# Minibinder design against an Rrf2 family transcriptional regulator

The target was an Rrf2 family transcriptional regulator from Secundilactobacillus.

Target sequence: MKFKSGIEQTLCILTMLALQKNSKPVRSSLISGRLAVSDSYLKKIMRQLVVFGLVTSDSGREGGFRLARPLSKITLLDVFDVIEGKAQFAQSSGLSCQVFSDHVQDLNRKDALMNAFGEAEQLYRKRLKQFNLGQLLTIDHQVDWESIIKVGREHLNVTT

The starting design was a minibinder of 87 residues: NSPSSIRARKDLAILRKRAAEIDAAMGEPKKAAALYQQFNDFFLGLPNDSDDPEADMQQLVLATERRKKMMEKAAVDPEMAWYLRQQ

Here is the predicted structure of the unmutated complex.
Amino acid sequence: MKFKSGIEQTLCILTMLALQKNSKPVRSSLISGRLAVSDSYLKKIMRQLVVFGLVTSDSGREGGFRLARPLSKITLLDVFDVIEGKAQFAQSSGLSCQVFSDHVQDLNRKDALMNAFGEAEQLYRKRLKQFNLGQLLTIDHQVDWESIIKVGREHLNVTT
Amino acid sequence: NSPSSIRARKDLAILRKRAAEIDAAMGEPKKAAALYQQFNDFFLGLPNDSDDPEADMQQLVLATERRKKMMEKAAVDPEMAWYLRQQ
């Protein structure tokens, strides 16, 4: 199931942007480098994050990605919806209507089962909405991602 | 899925964005927000190898911001606006 990987990648992206000193936009190449993914793959995720209102992009030489709103205004449900979409988990295909069209009692039983799954989905979504990332992700320092990458390279070369 | 078919679908999406701008100017923020969402849904479905991915990103940023403004206008209390219009 891809939801674990995409959700973790999204949480890492949002954390990197939240840690970035002075909320300066972060270039896609820095993000894709830290995630060890292609820039093309990263930009597909970033398009979804932009449309969902979690990140925004500034153009130009000083451009890149930054948070569109603080982590305290981003919920775990927002992250889940970016990766899994907003479609309901429990959707009837209409098959029970096709199979049991002459049997109203059997259709009512199918409706009761779908309603139970729908209620479980609503509880699940309500619970995820109660968690904001400001509470779940402790941001207690700032990072300049561009500077750390440069310093790390020099440090590795010196300390072999 | 040919390049000319993708270009034609992009042109159609741009026309929908223009229609959203018109609906916004006419005081129809719910209609405008829906059209901006259709624009975004189309661009999310494009392949990653578009001919100008930076321009596509900036179109998504702009349309997302405009949709947010339209949703805020539509949510300014539609029941209050309705109530005030009854007076």
């Amino acid at each position: 199931m891809k939801f674990k990987s995409g959700i973790e990648q999204t949480l890492c992206i949002l954390t990197m942007l939240a840690l970035q000193k002075n909320s300066k936009p972060v270039r896609s190449s820095l993000i894709s480098g830290r995630l060890a993914v292609s820039d093309s793959y990263l930009k597909k995720i970033m398009r979804q994050l932009v449309v969902f209102g979690l990140v925004t992009s500034d153009s130009g030489r000083e451009g890149g990605f930054r948070l569109a709103r603080p982590l305290s205004k981003i919920t775990l449900l927002d992250v889940f919806d970016v990766i899994e979409g907003k479609a309901q988990f429990a959707q009837s295909s209409g098959l029970s209507c096709q199979v049991f069209s002459d049997h109203v009692q059997d259709l009512n039983r199918k409706d009761a089962l779908m309603n139970a799954f729908g209620e479980a989905e609503q509880l699940y979504r309500k619970r995820l909405k109660q968690f904001n990332l400001g509470q779940l992700l402790t941001i207690d320092h700032q990072v300049d991602w561009e500077s750390i990458i440069k310093v790390g390279r020099e440090h590795l070369n010196v300390t072999t | 899925n040919s390049p000319s078919s993708i270009r034609a679908r992009k042109d159609l999406a741009i026309l929908r964005k223009r229609a959203a701008e018109i609906d916004a100017a006419m005081g129809e923020p719910k209609k405008a927000a829906a059209l901006y969402q259709q624009f975004n849904d189309f661009f999310l479905g494009l392949p990653n190898d578009s001919d100008d991915p930076e321009a596509d990103m900036q179109q998504l940023v702009l349309a997302t911001e405009r949709r947010k403004k339209m949703m805020e206008k539509a949510a300014v209390d539609p029941e209050m606006a309705w109530y005030l219009r009854q007076q």

Every structure and every effect on binding described here was computed, and none was measured.

The binder met the target with its second and third helices and the loop between them. Binder N40, L44, L60 and T64 gathered around target V51, with L44 and L60 also lying against target R47. Binder M57 reached target M46, R47 and F65, while binder Q58 and V61 sat by target S57. Each variant was built on the best design so far, the incumbent, and compared with it.

1. N40L+M57A weakened predicted binding. Binder N40 had rested against target V51, and M57 against target M46, R47 and F65. The variant could not be placed reliably on the target, and the effects of removing an amide and shortening a nonpolar side chain could not be separated.

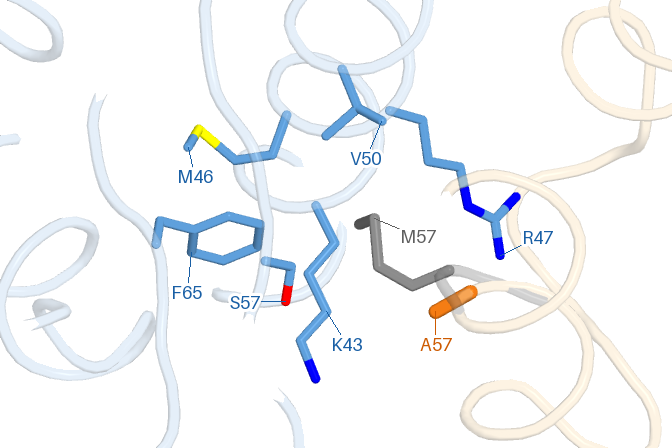
M57A overlaid on the incumbent's pose near target M46, R47 and F65, with the old side chain gray, the new one orange and target residues blue. Throughout, dashed lines are the polar contacts of just the one model drawn; a bond that most other predictions lack is treated as absent in the text.

2. E54D was predicted to be damaging. Binder E54 had only grazed target S59, and aspartate kept its charge on a shorter arm. So faint a contact does not explain why the modelled pose became uncertain.

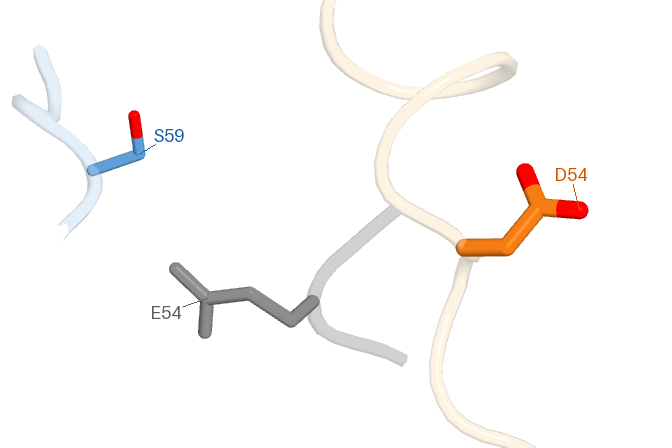
E54D on the incumbent's pose, beside target S59.

3. With L60Y, predicted binding was reduced. Binder L60 had lain against target R47 and V51, and no dependable pose emerged with tyrosine. Its polar hydroxyl may have been hard to accommodate in this arrangement.

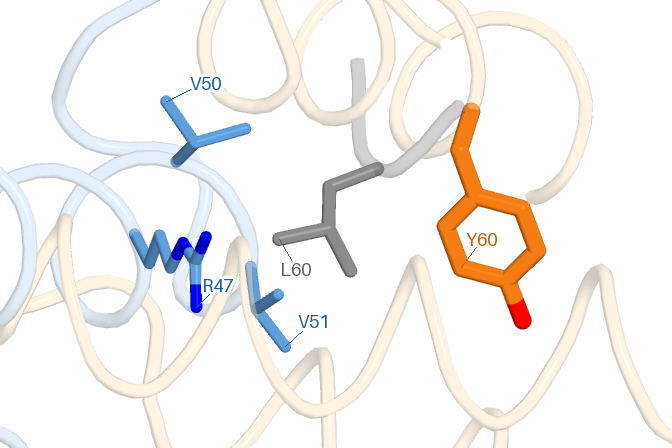
L60Y on the incumbent's pose, with target R47, V50 and V51.

4. L46N+D56T gave weaker predicted binding and an unresolved placement. Both binder residues had brushed target R47. Removing a negative charge near that arginine could have mattered, but so could making the loop leucine polar.

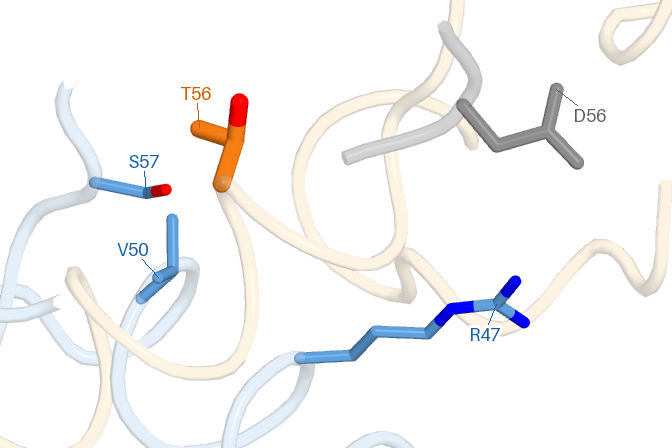
D56T on the incumbent's pose, near target R47, V50 and S57.

5. P47Q+M57T was predicted to be damaging. Binder P47 had been at the fringe of target R47, whereas M57 had sat within the interface. The variant had no trustworthy pose, and neither swap could be singled out as the cause.

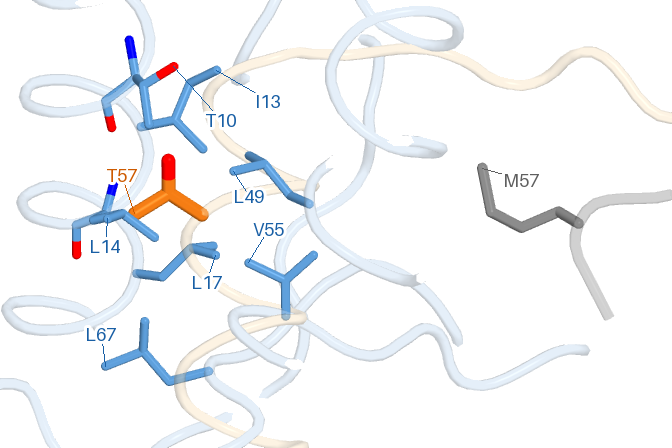
M57T on the incumbent's pose, with target residues including I13, L14, L17 and L49.

6. Predicted binding fell with N48R. Binder N48, in the loop, had leaned on target K44, and the complex was poorly defined after the swap. Arginine plausibly brought an unwelcome positive charge to a helix already carrying target K43, K44 and R47.

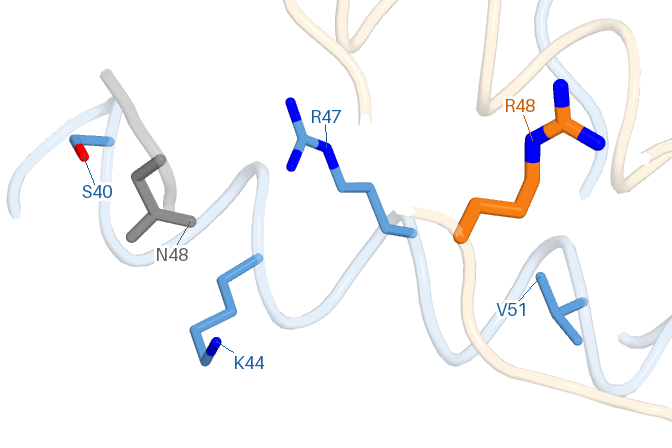
N48R on the incumbent's pose, among target S40, K44, R47 and V51.

7. N48G also reduced predicted binding, leaving no convincing pose. Glycine added no charge, but it removed the side chain that had met target K44 and probably loosened the loop. Together with the arginine result, this suggested that asparagine itself contributed something.

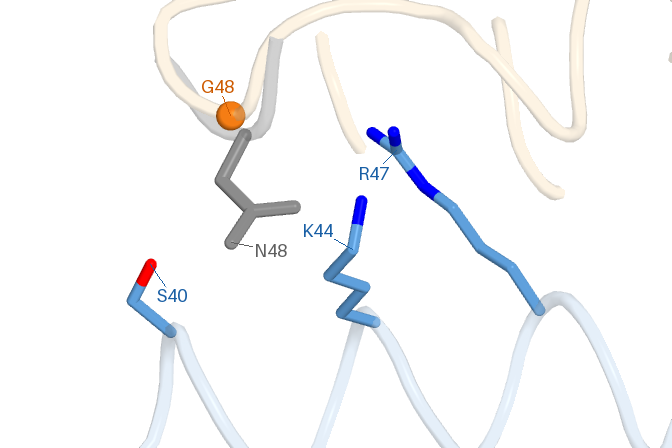
N48G on the incumbent's pose, near target S40, K44 and R47.

8. L44E was predicted to be damaging. Binder L44 had nestled against target R47, Q48 and V51, and the glutamate variant found no settled position. Although an acid might seem a natural partner for arginine, this spot probably needed a nonpolar group to cover the valine and the arginine's hydrocarbon stem.

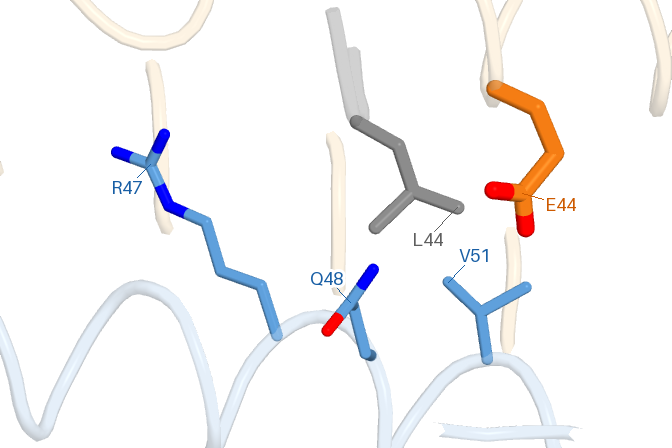
L44E on the incumbent's pose, facing target R47, Q48 and V51.

9. V61K made predicted binding weaker. Binder V61 had fitted against target V50 and S57. The pose was unreliable with lysine, perhaps because a long, charged side chain was a poor substitute for a compact nonpolar one.

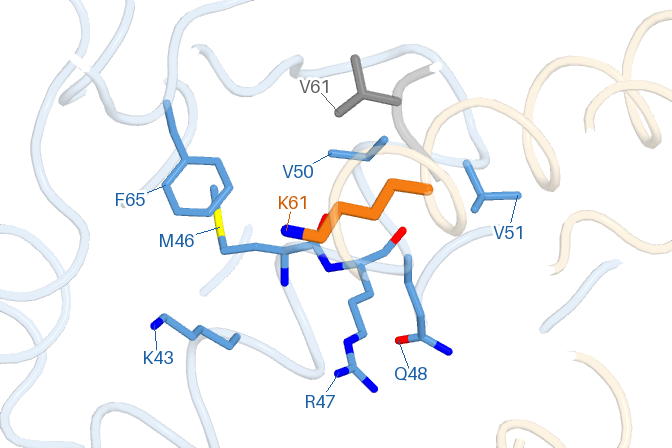
V61K on the incumbent's pose, with target residues including M46, R47, V50 and F65.

10. For M57Q+V61I, predicted binding was reduced. The swaps put an amide where binder M57 had met target M46, R47 and F65, and added a carbon where V61 had met target V50 and S57. The resulting pose was too uncertain to show which change mattered.

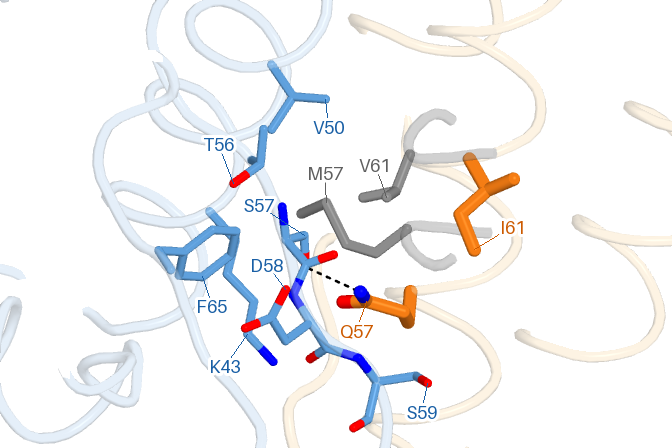
M57Q and V61I, with target residues including V50, S57, D58 and F65.

11. N48H+V61S was predicted to be damaging, and its placement remained doubtful. A ring replaced the binder amide beside target K44, and a small polar group replaced the valine beside target V50. This fitted a preference for the original residues at both positions, without isolating either.

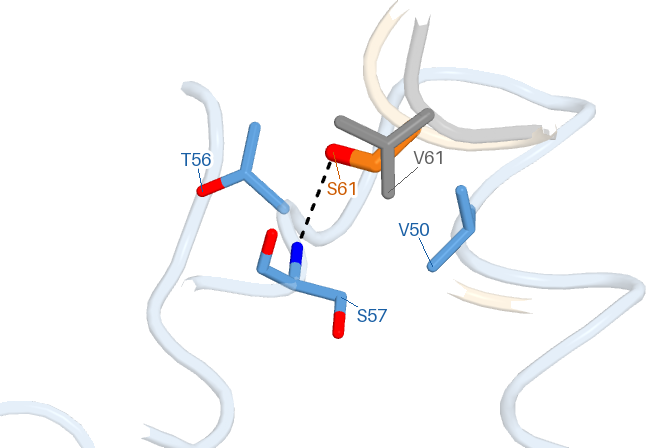
V61S near target V50, T56 and S57.

12. P53Q+M57Q weakened predicted binding. Binder P53 had made no lasting target contact, while M57 had touched target M46, R47 and F65. No credible pose formed. Both variants containing M57Q had fared poorly, but each carried a second swap.

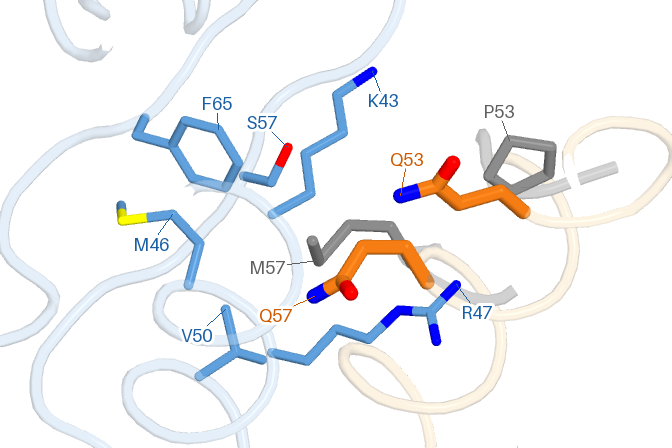
M57Q and P53Q on the incumbent's pose, with target residues including M46, R47 and F65.

13. Predicted binding was reduced by L46E+E54N. Binder L46 and E54 had only skimmed target R47 and S59, respectively. These marginal contacts gave little explanation for the loss of a well-defined pose.

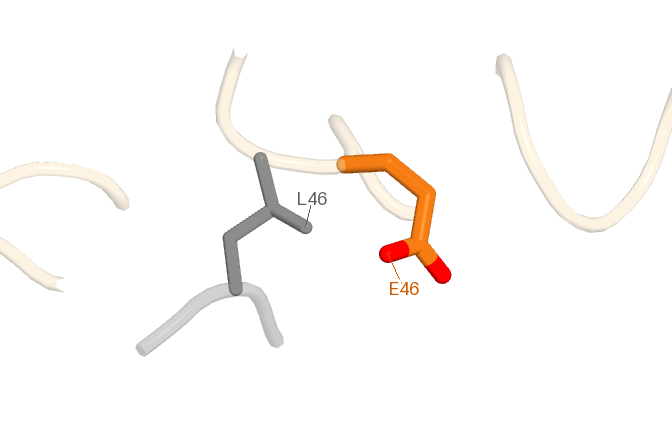
L46E on the incumbent's pose, with no target residue close enough to be drawn.

14. P47R was predicted to be damaging. Binder P47 had made only glancing contact with target R47, and the variant could not be positioned with confidence. Losing proline's restraint on the loop might account for both swaps tried here, with charge repulsion a possible extra cost for arginine.

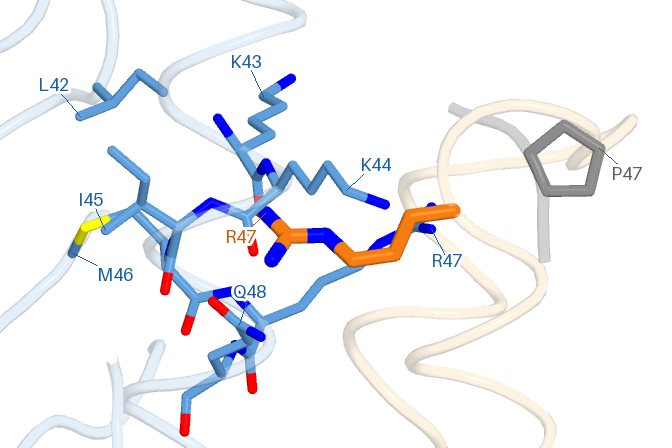
Binder P47R on the incumbent's pose, by target residues including K43, K44 and R47.

15. P53S improved predicted binding and became the incumbent. Neither proline nor serine held a steady target contact, but binder E54 gained a hydrogen bond to the backbone of target G60, and binder Q58 gained one to the backbone of target S57. The benefit was probably indirect, with serine letting the start of the third helix settle differently.

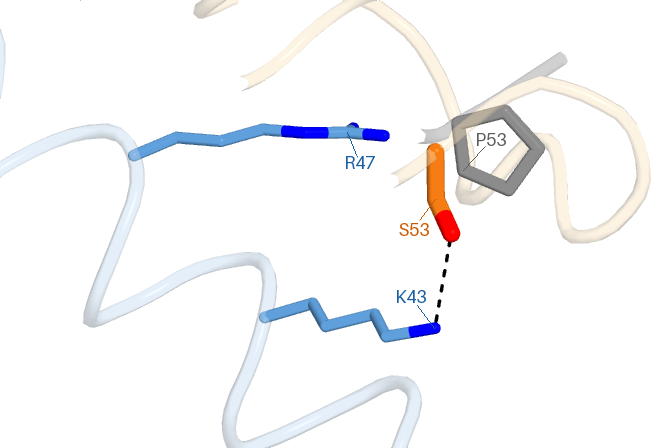
P53S, with target K43 and R47.

16. With M57S+Q59A added, predicted binding was far stronger, and this variant became the incumbent. Binder M57 had by then lain against target R47, V50 and F65. The serine only grazed target S57 and D58, and binder position 59 had no steady contact before or after.

The pose shifted: binder F43 came to rest against target R47 and V51, and the backbone of binder L46 hydrogen-bonded to target R47. Binder E54 lost its hydrogen bond to target G60, and Q58 lost those to target S57. A smaller residue at 57 may have permitted the move, and alanine at 59 may have steadied the helix. Size alone was not a sufficient explanation, since the earlier pairs containing M57A and M57T had been predicted to be damaging, and neither new swap was tried separately.

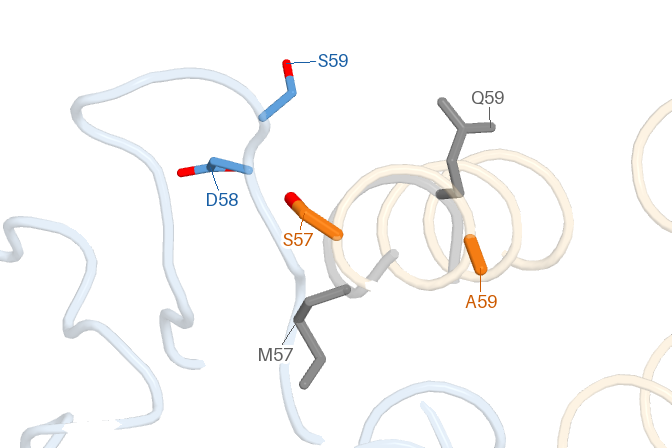
M57S and Q59A near target D58 and S59, with the old binder overlaid on the new pose.

17. L60F was predicted to be tolerated, with essentially no change, so the incumbent stayed. Binder L60 touched target R47 and F65, and phenylalanine reached target M46 and V50 as well, without a net gain. The contrast with L60Y could reflect the missing hydroxyl, although the background and pose also differed.

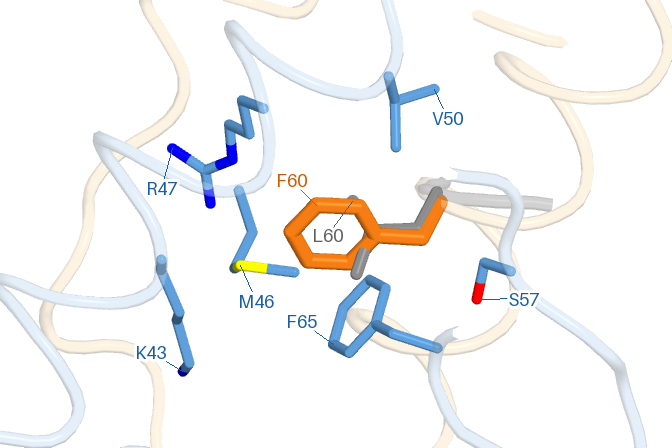
L60F among target K43, M46, R47, V50, S57 and F65.

The best design overall carried P53S+M57S+Q59A, with a confidently modelled interface and far stronger predicted binding than the start.

Final sequence: NSPSSIRARKDLAILRKRAAEIDAAMGEPKKAAALYQQFNDFFLGLPNDSDDSEADSQALVLATERRKKMMEKAAVDPEMAWYLRQQ

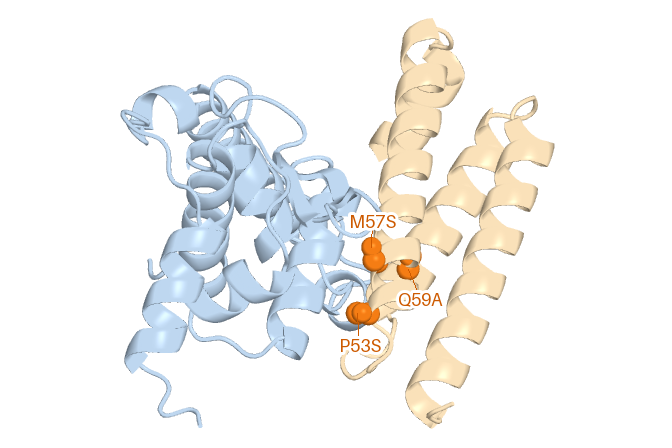
The final complex, with the target pale blue, the binder pale orange and side chains that differ from the start shown as orange spheres.

The predictions favored a binder built around target R47 and V51. Nonpolar side chains at binder 43 and 44 covered both, N40 adjoined the valine, and leucine or phenylalanine at binder 60 bridged target R47 and F65. The loop supplied polar partners: the backbones of binder L46 and P47 and the N48 side chain hydrogen-bonded to target R47, while the backbones of binder N48 and S50 bonded to target S40 and K43, respectively. An acid at binder 56 formed a salt bridge with target K43. Farther along, the compact binder V61 lay against target S57, D58 and S59, and binder T64 and R67 hydrogen-bonded to the backbone at target S57 and V51, respectively.

Away from these main contacts, the predictions favored serine at binder 53, and serine at 57 together with alanine at 59. They argued against an acid at binder 44, positive charge at 47, 48 or 61, glycine at 48, aspartate at 54 and tyrosine at 60. Those swaps were all judged in the starting design and left uncertain poses, so the reasons for avoiding them remain inferences.